Engineer: The target is a BppU N-terminal domain-containing protein from bacteria, possibly one domain of a longer chain. The binder is a 92-residue minibinder.
Target sequence: MKPFRVGNSKNIKVTVTDKVTKSAVDITGDKFYFTIKDAASEDDSQAAVQVSVVASGTEAQNGIVVIKVAASDTLAVEVGQYEYDIVWLKLTSAPGERETIEQGAVDFQRAVTHAQT
Starting binder: NIFDMIFTPDQLESIYLTLMKLFLESKDKKEKISIRDIIIRIMKEGYKKGQVKAEDFVDIMENFEDMELSPEDEAFKKMVEKEYEEEEKANN
How does the starting design sit?

Analyst: It lays two helices on the target. Everything here comes from a model that predicts structures; neither the poses nor the binding has been measured in an assay. On binder helix 1, Asp10 pairs with target Arg110, Glu13 hydrogen-bonds to the backbone of target Ala111 and Val112, and Tyr16 hydrogen-bonds to target Asn8. Further along, Leu17 rests on target Val6, Lys21 on Leu75, and Leu24 on Ala71 and Ser72. On helix 3, binder Glu55, Asp56 and Asp59 all form salt bridges with target Arg5, Asp56 also hydrogen-bonds to Thr113, and Asn63 bonds to Asn8 and to the backbone of Gly7 and Ser9.

Engineer: The first variant carries four mutations: Leu12His and Glu13Gly on helix 1, Lys53Gln in the loop before helix 3, and Asp56Asn on helix 3. How does it fare?

Analyst: Predicted binding is far weaker, so the starting design stays the best design so far. Glu13 and Asp56 held several target backbone and side-chain contacts, while Leu12 and Lys53 only grazed Val112 and Thr113. In the variant none of the four is placed with confidence. Glycine has no side chain to replace Glu13's bonds, which may contribute, but the four effects can't be separated.

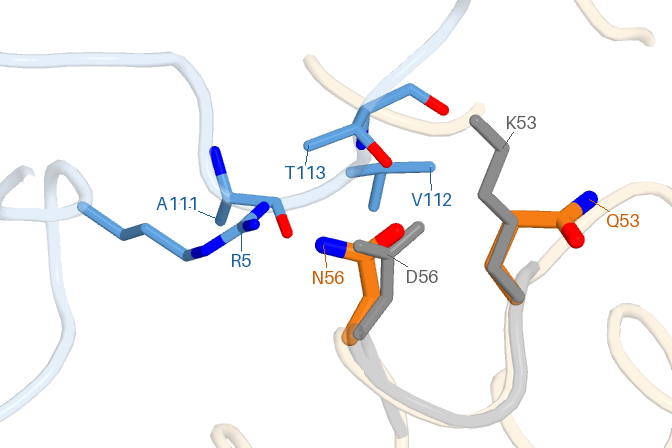
Asp56Asn and Lys53Gln, with the variant laid onto the earlier design's pose: old side chains gray, new ones orange, and target Arg5, Ala111, Val112 and Thr113 blue. Only one of the repeated predictions is pictured each time, with dashes for its possible hydrogen bonds; the text goes by what most predictions agree on, which may be fewer bonds.

Engineer: Next, again from the starting design: Glu13Lys, Glu55Asp, Asn63Phe, and Tyr84Leu on helix 4.

Analyst: Again the predicted binding is far weaker, and nothing is carried forward. The original Glu13 bonds to target backbone, Glu55 pairs with Arg5, Asn63 bonds around Asn8, and Tyr84 lightly touches Lys2. The model gives no trustworthy position for any replacement. Lysine reverses the charge at 13, probably a poor match beside target Arg110, yet the blame can't be assigned to one mutation.

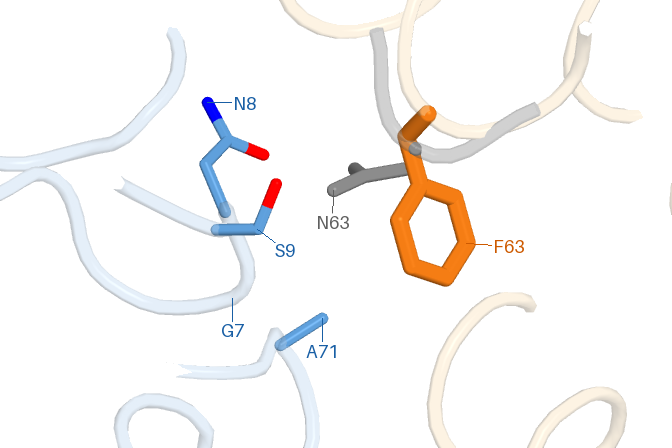
Asn63Phe, with the variant laid onto the earlier design's pose, near target Gly7, Asn8, Ser9 and Ala71.

Engineer: What about Ser26Thr in a loop, Gly46Asn on helix 2, Lys53Ala, and Glu62Arg on helix 3, all together?

Analyst: Predicted binding is stronger, and all four mutations are carried forward. Positions 26 and 46 have no steady target contact before or after. Lys53 skimmed Thr113, whereas Ala53 sits against His114. Residue 62 lies at the edge, lightly touching Ser9 both as glutamate and as arginine. The contact changes are small, and they don't show which mutation helps.

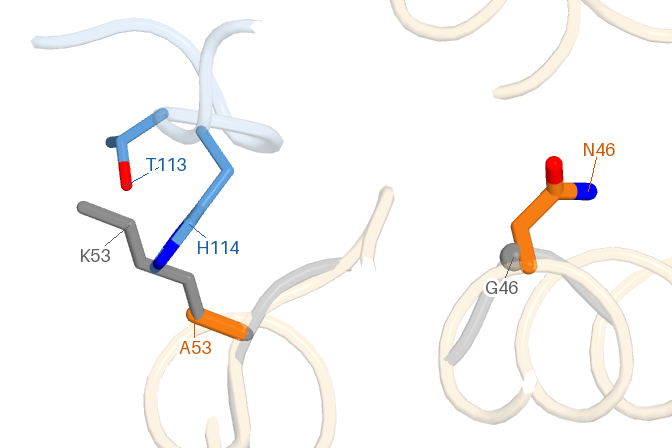
Lys53Ala and Gly46Asn, with target Thr113 and His114.

Engineer: Position 53 changes once more, alone: Ala53Gln, a small side chain for a longer polar one.

Analyst: That variant is predicted to bind more strongly, and Gln53 joins the best design so far. Oddly, the contact with target His114 gets lighter, from Ala53 resting against it to Gln53 just brushing it. The contacts don't account for the gain.

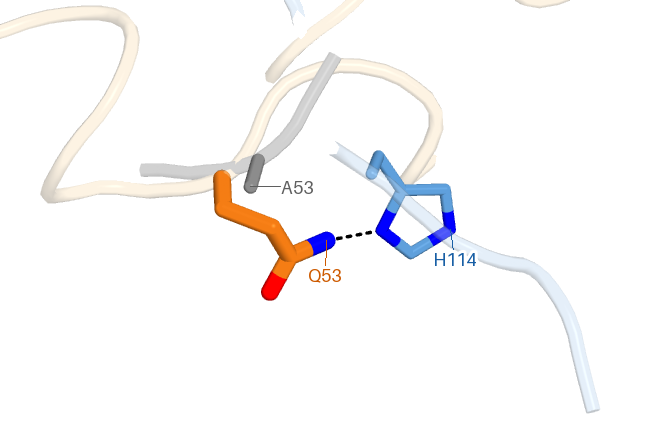
Ala53Gln, with target His114.

Engineer: Now Glu55Ala at the start of helix 3, which removes a negative charge.

Analyst: Predicted binding becomes far weaker, so Glu55 stays. It packs against target Arg5 and forms a salt bridge with it; Ala55 reaches nothing steadily. Nearby, Asp59 loses its packing on Arg5 and its hydrogen bond to Asn8, and Asn63 loses its bond to the Gly7 backbone. Alanine has no charge to offer Arg5, which likely explains part of the drop.

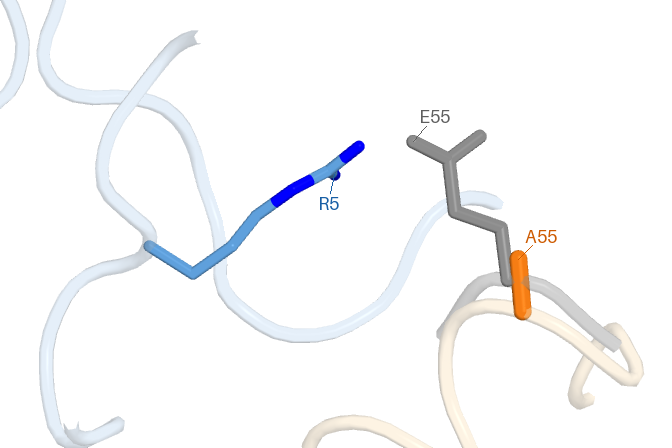
Glu55Ala, with target Arg5.

Engineer: Tyr84Gln, on helix 4: an aromatic ring replaced by a polar chain.

Analyst: Here binding is predicted to be weaker, though not drastically, and Tyr84 is kept. Its faint touch on target Lys2 disappears. The larger changes are elsewhere: Glu55 and Asp59 stop packing on Arg5, and Asp56 stops packing on Val112. Why a change at the rim goes along with those losses isn't clear from the contacts.

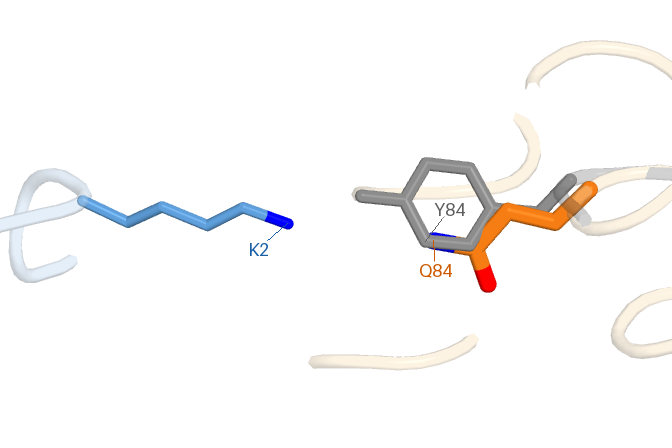
Tyr84Gln, with target Lys2.

Engineer: Glu13Met on helix 1, then. It's similar in length but uncharged.

Analyst: The result is far weaker predicted binding, and Glu13 remains. Glu13 packs on target Arg110 and Ala111 and hydrogen-bonds to the backbone of Ala111 and Val112. Met13 has no confident placement. Methionine can't supply the charge or those hydrogen bonds, a plausible reason for the loss.

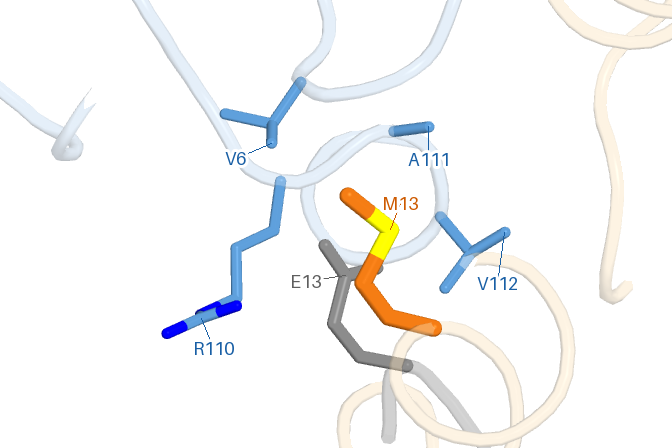
Glu13Met, with target Val6, Arg110, Ala111 and Val112.

Engineer: One turn along is Tyr16Lys, aromatic to positively charged.

Analyst: Far weaker, by prediction, so the best design so far keeps Tyr16. The tyrosine hydrogen-bonds to target Asn8 and packs on Asn8 and Ala111, and the model can't settle where Lys16 would go. Lysine lacks the flat ring, which probably costs packing here.

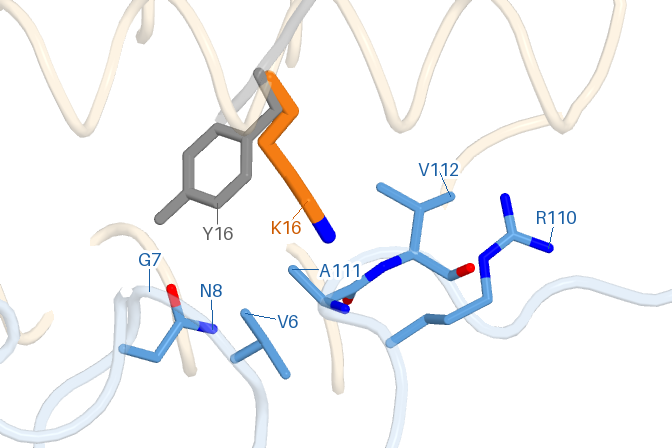
Tyr16Lys, with the variant laid onto the earlier design's pose, near target Val6, Gly7, Asn8, Arg110, Ala111 and Val112.

Engineer: Back in the loop, Gln53Tyr adds a large aromatic side chain.

Analyst: Predicted binding is weaker, and Gln53 stays. Gln53 only grazes target His114, while Tyr53 packs on Thr113. So the variant gains a contact at this position yet does worse, and the listed contacts offer no reason.

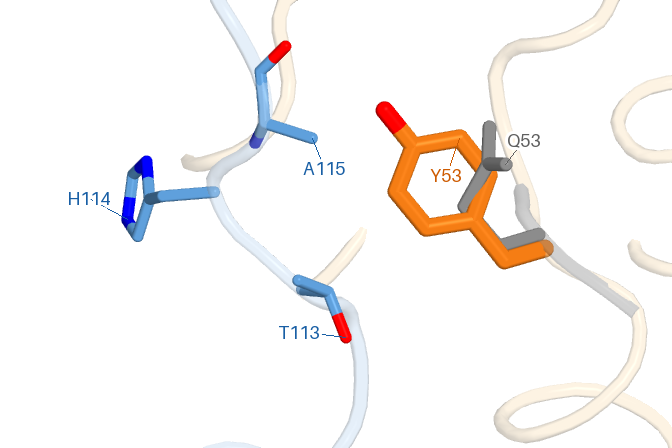
Gln53Tyr, with target Thr113, His114 and Ala115.

Engineer: Leu24Tyr, toward the end of helix 1, also adds a ring.

Analyst: This one is predicted to bind far more weakly; Leu24 is retained. Both side chains pack on target Ala71 and Ser72, so the direct contact survives. What goes is Lys21's packing on Leu75 and Asp56's hydrogen bond to Thr113. The bulkier tyrosine may disturb the fit around it, but that is only an inference.

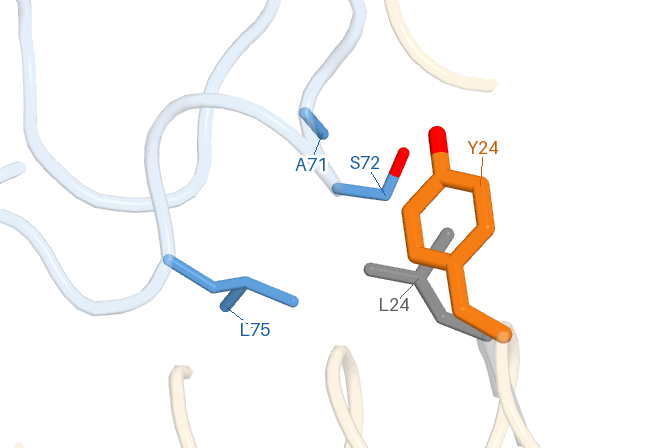
Leu24Tyr, with target Ala71, Ser72 and Leu75.

Engineer: Another uncharged residue at 13: Glu13Leu.

Analyst: Once more, far weaker predicted binding, with Glu13 kept. The bonds to the backbone of target Ala111 and Val112 and the packing on Arg110 and Ala111 give way to a leucine with no reliable position. Like methionine, leucine is nonpolar and can't replace those bonds, which fits the result.

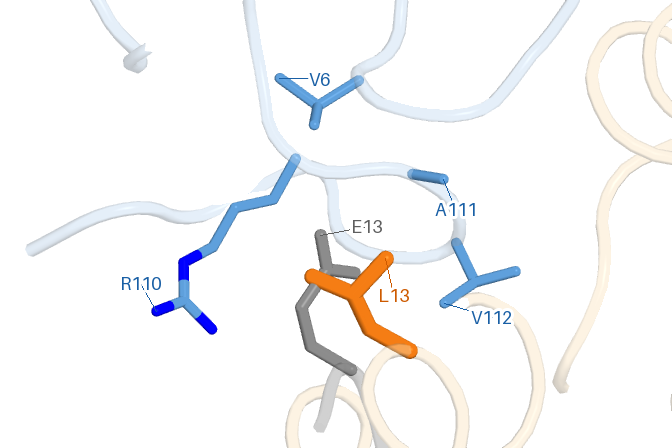
Glu13Leu, with target Val6, Arg110, Ala111 and Val112.

Engineer: Four at once: Leu17Val and Leu24Lys on helix 1, Ile60Ala and Asn63Tyr on helix 3.

Analyst: The predicted binding is far weaker, and none of the four is adopted. Leu17 packs on target Val6 and Leu75, Leu24 on Ala71 and Ser72; Ile60 merely brushes Asn8; Asn63 bonds to Asn8, Ser9 and the Gly7 backbone. All four replacements are left without a dependable pose. Lysine's charge may suit the patch at 24 poorly, but the mutations came together.

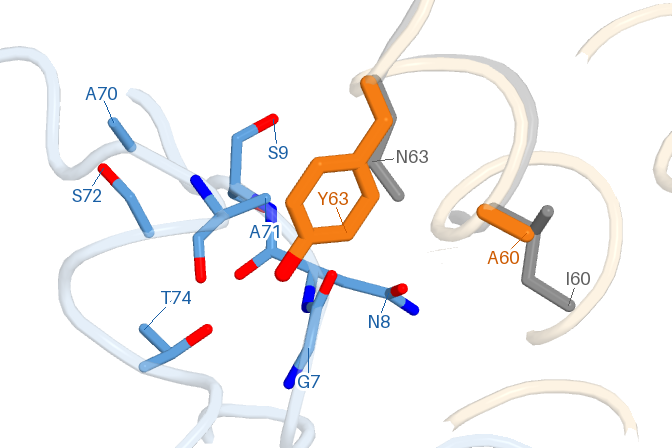
Asn63Tyr and Ile60Ala, with the variant laid onto the earlier design's pose, near target Gly7, Asn8, Ser9, Ala70, Ala71, Ser72 and Thr74.

Engineer: And Pro9Leu, Leu24Lys, Asp59Glu, plus Glu88Ile on helix 4?

Analyst: That combination is also predicted to bind far more weakly, so the best design so far is unchanged. Pro9's backbone hydrogen-bonds to target Arg110, Leu24 packs on Ala71 and Ser72, Asp59 packs on Arg5 and bonds to Asn8, and Glu88 pairs with Lys2. None of the new residues is confidently placed. Isoleucine can't form the salt bridge to Lys2, though its share of the loss is unknown.

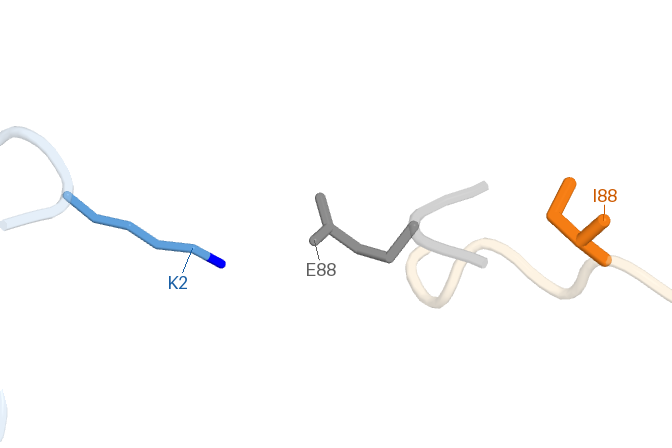
Glu88Ile, with the variant laid onto the earlier design's pose, near target Lys2.

Engineer: Asp56Asn now comes alone, nearly the same shape without the charge.

Analyst: Weaker predicted binding, but not a collapse, and Asp56 is kept. Asn56 still packs on target Val112 and hydrogen-bonds to Thr113 and to the backbone of Ala111 and Thr113. It loses the salt bridge with Arg5, as expected for a neutral side chain, and that probably matters. Asp59 picks up a salt bridge with Arg5 but drops its bond to Asn8, and Glu55 no longer packs on Arg5.

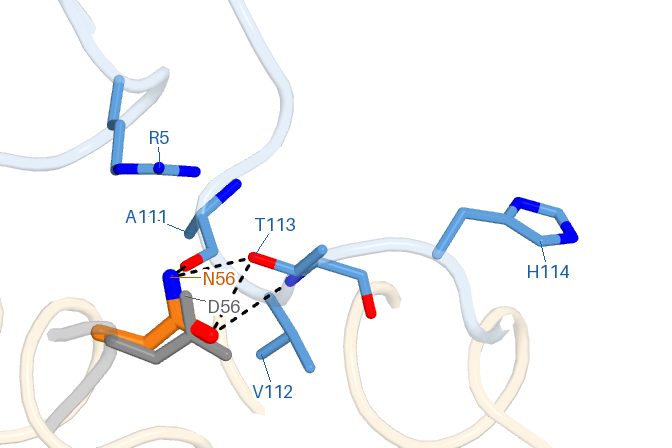
Asp56Asn, with target Arg5, Ala111, Val112, Thr113 and His114.

Engineer: The next variant combines Pro9Gln, Leu24Val, Gly50Tyr in a loop, and Asn63His.

Analyst: Predicted binding is far weaker, and all four are dropped. Before the change, the backbones of Pro9 and Gly50 hydrogen-bond to target Arg110 and His114, Leu24 packs on Ala71 and Ser72, and Asn63 bonds to Asn8, Ser9 and the Gly7 backbone. Afterward the model is unsure of all four positions. Tyrosine is far larger than glycine and may crowd the loop, but no single cause can be isolated.

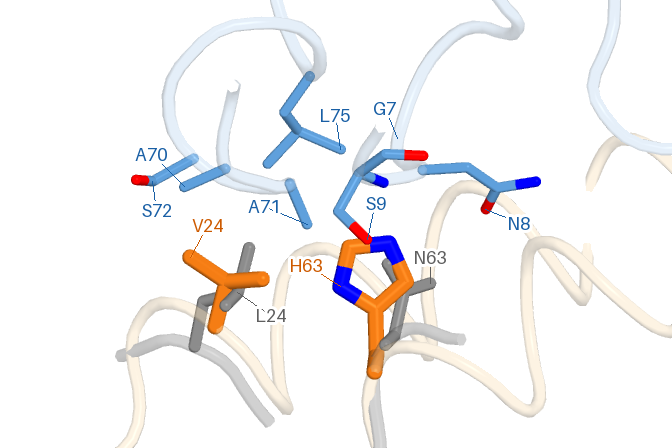
Asn63His and Leu24Val, with the variant laid onto the earlier design's pose, near target Gly7, Asn8, Ser9, Ala70, Ala71, Ser72 and Leu75.

Engineer: Ile60Phe, on helix 3: one nonpolar side chain for a larger, aromatic one.

Analyst: Binding is predicted to be stronger, and Phe60 is carried forward. Its own contact hardly changes, a light touch on target Asn8 in both cases. The gain shows up at Arg62, which now packs on Ser9 and Lys10. Phenylalanine's extra bulk may help settle this stretch, but the contacts don't prove it.

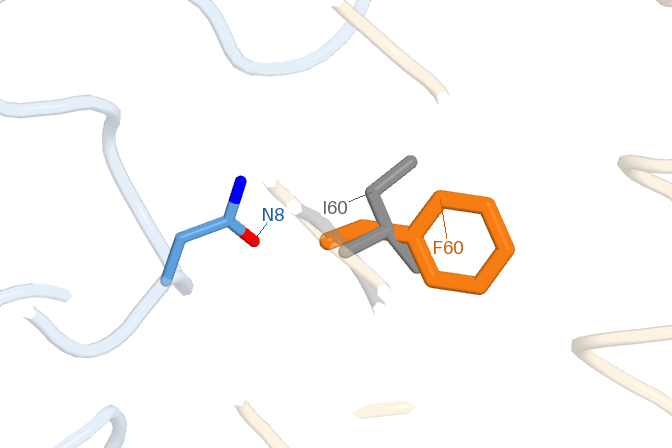
Ile60Phe, with target Asn8.

Engineer: With Phe60 in place, Leu17Trp puts a much bigger ring on helix 1.

Analyst: The variant has far weaker predicted binding, so Leu17 stays. Leu17 packs on target Val6; Trp17 finds no confident position. Tryptophan is probably too large for the space leucine fills.

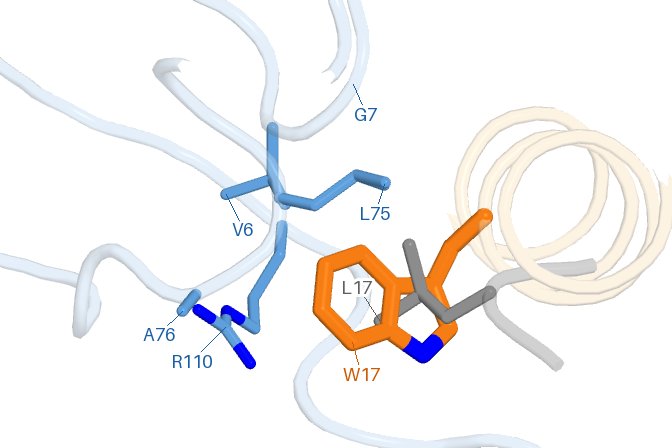
Leu17Trp, with target Val6, Gly7, Leu75, Ala76 and Arg110.

Engineer: Glu65Leu, just past helix 3, trades a charge for a nonpolar chain.

Analyst: Far weaker again in the prediction, and Glu65 is retained. Its hydrogen bond to target Asn11 vanishes, since leucine's side chain can't form one. Other contacts rearrange: Glu55's salt bridge shifts from Arg5 to Lys2, Asp56 packs on Arg5 instead of Val112, and Met20 gains packing on Leu75. Those gains evidently don't compensate.

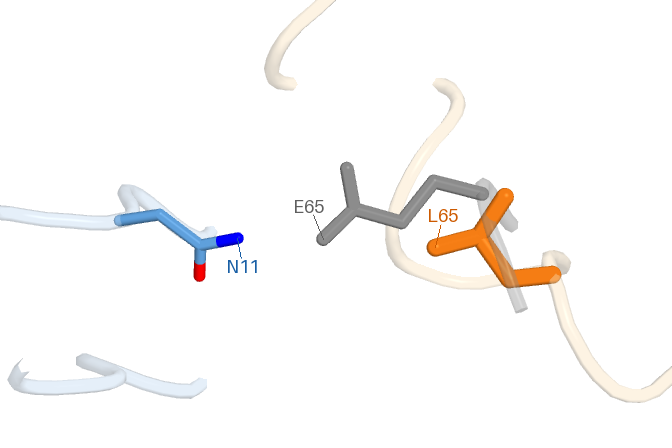
Glu65Leu, with target Asn11.

Engineer: Then Leu12Val on helix 1, with Asp59Ser, Arg62Asn and Asn63Ser on helix 3.

Analyst: Predicted binding is far weaker, leaving the best design so far as it was. Leu12 packs on target Val112, Asp59 packs on Arg5 and bonds to Asn8, Arg62 bonds to the Ser9 backbone and packs on Lys10, and Asn63 bonds to Asn8 and its neighbors. The substitutes have no confident pose. All four are smaller than what they replace, so lost reach is a likely factor, shared in unknown proportions.

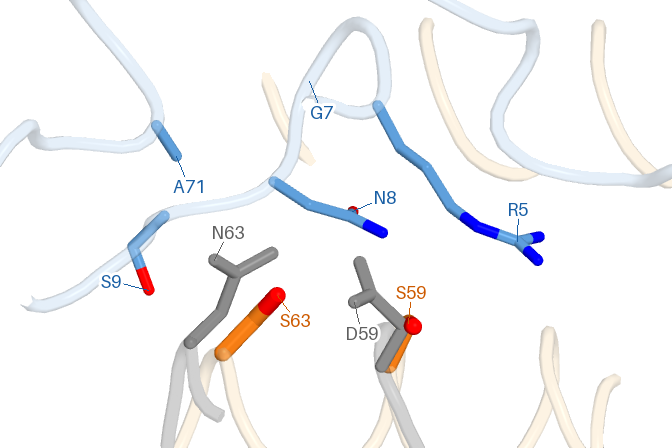
Asn63Ser and Asp59Ser, with the variant laid onto the earlier design's pose, near target Arg5, Gly7, Asn8, Ser9 and Ala71.

Engineer: Which design ends up on top?

Analyst: The one with Phe60. It differs from the start by Ser26Thr, Gly46Asn, Lys53Gln, Ile60Phe and Glu62Arg, and its predicted binding is far stronger than the starting design's.
Final binder: NIFDMIFTPDQLESIYLTLMKLFLETKDKKEKISIRDIIIRIMKENYKKGQVQAEDFVDFMRNFEDMELSPEDEAFKKMVEKEYEEEEKANN

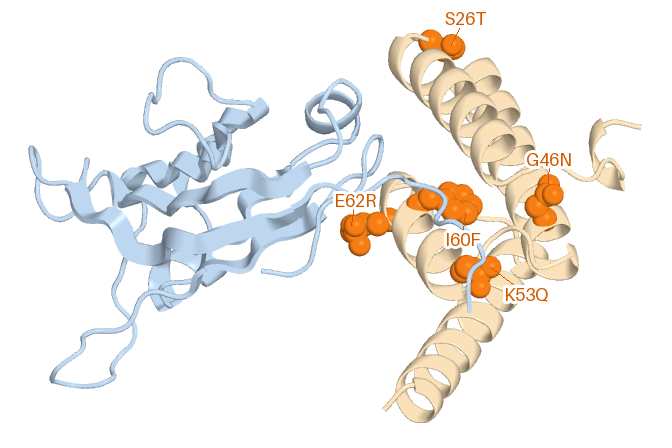
The whole final complex, with the target pale blue, the binder pale orange, and side chains that differ from the start as orange spheres.

Engineer: So what does this target want from a binder?

Analyst: The predictions favor negative charge facing target Arg5 and Arg110. Glu55 and Asp56 serve Arg5: losing the charge at 55 is predicted to be far worse, at 56 more moderately so. Asp10 pairs with Arg110 but was never varied. Glu13 is the clearest case for keeping a residue, because glycine, lysine, methionine and leucine all accompany far weaker predicted binding, the last two as single mutations.

Along helix 1, the predictions favor Tyr16 over lysine, and leucine at 17 and 24. Tryptophan at 17 and tyrosine at 24 each fail alone in the model, so oversized rings are best avoided there. Valine at either position, and lysine at 24, appeared only in combinations, so the case against them is weaker.

On helix 3, Asn63 and Asp59 look worth keeping for their contacts with Asn8, but their replacements were never isolated. Just beyond, Glu65 should stay able to hydrogen-bond to Asn11. Phenylalanine is favored at 60, and arginine at 62 makes useful-looking contacts, though it arrived alongside other mutations.

At the edges, Tyr84 is preferred to glutamine, and position 53 favors glutamine over alanine or tyrosine, for reasons the contacts don't reveal. That is a caution in itself: more contact at one residue doesn't guarantee stronger predicted binding.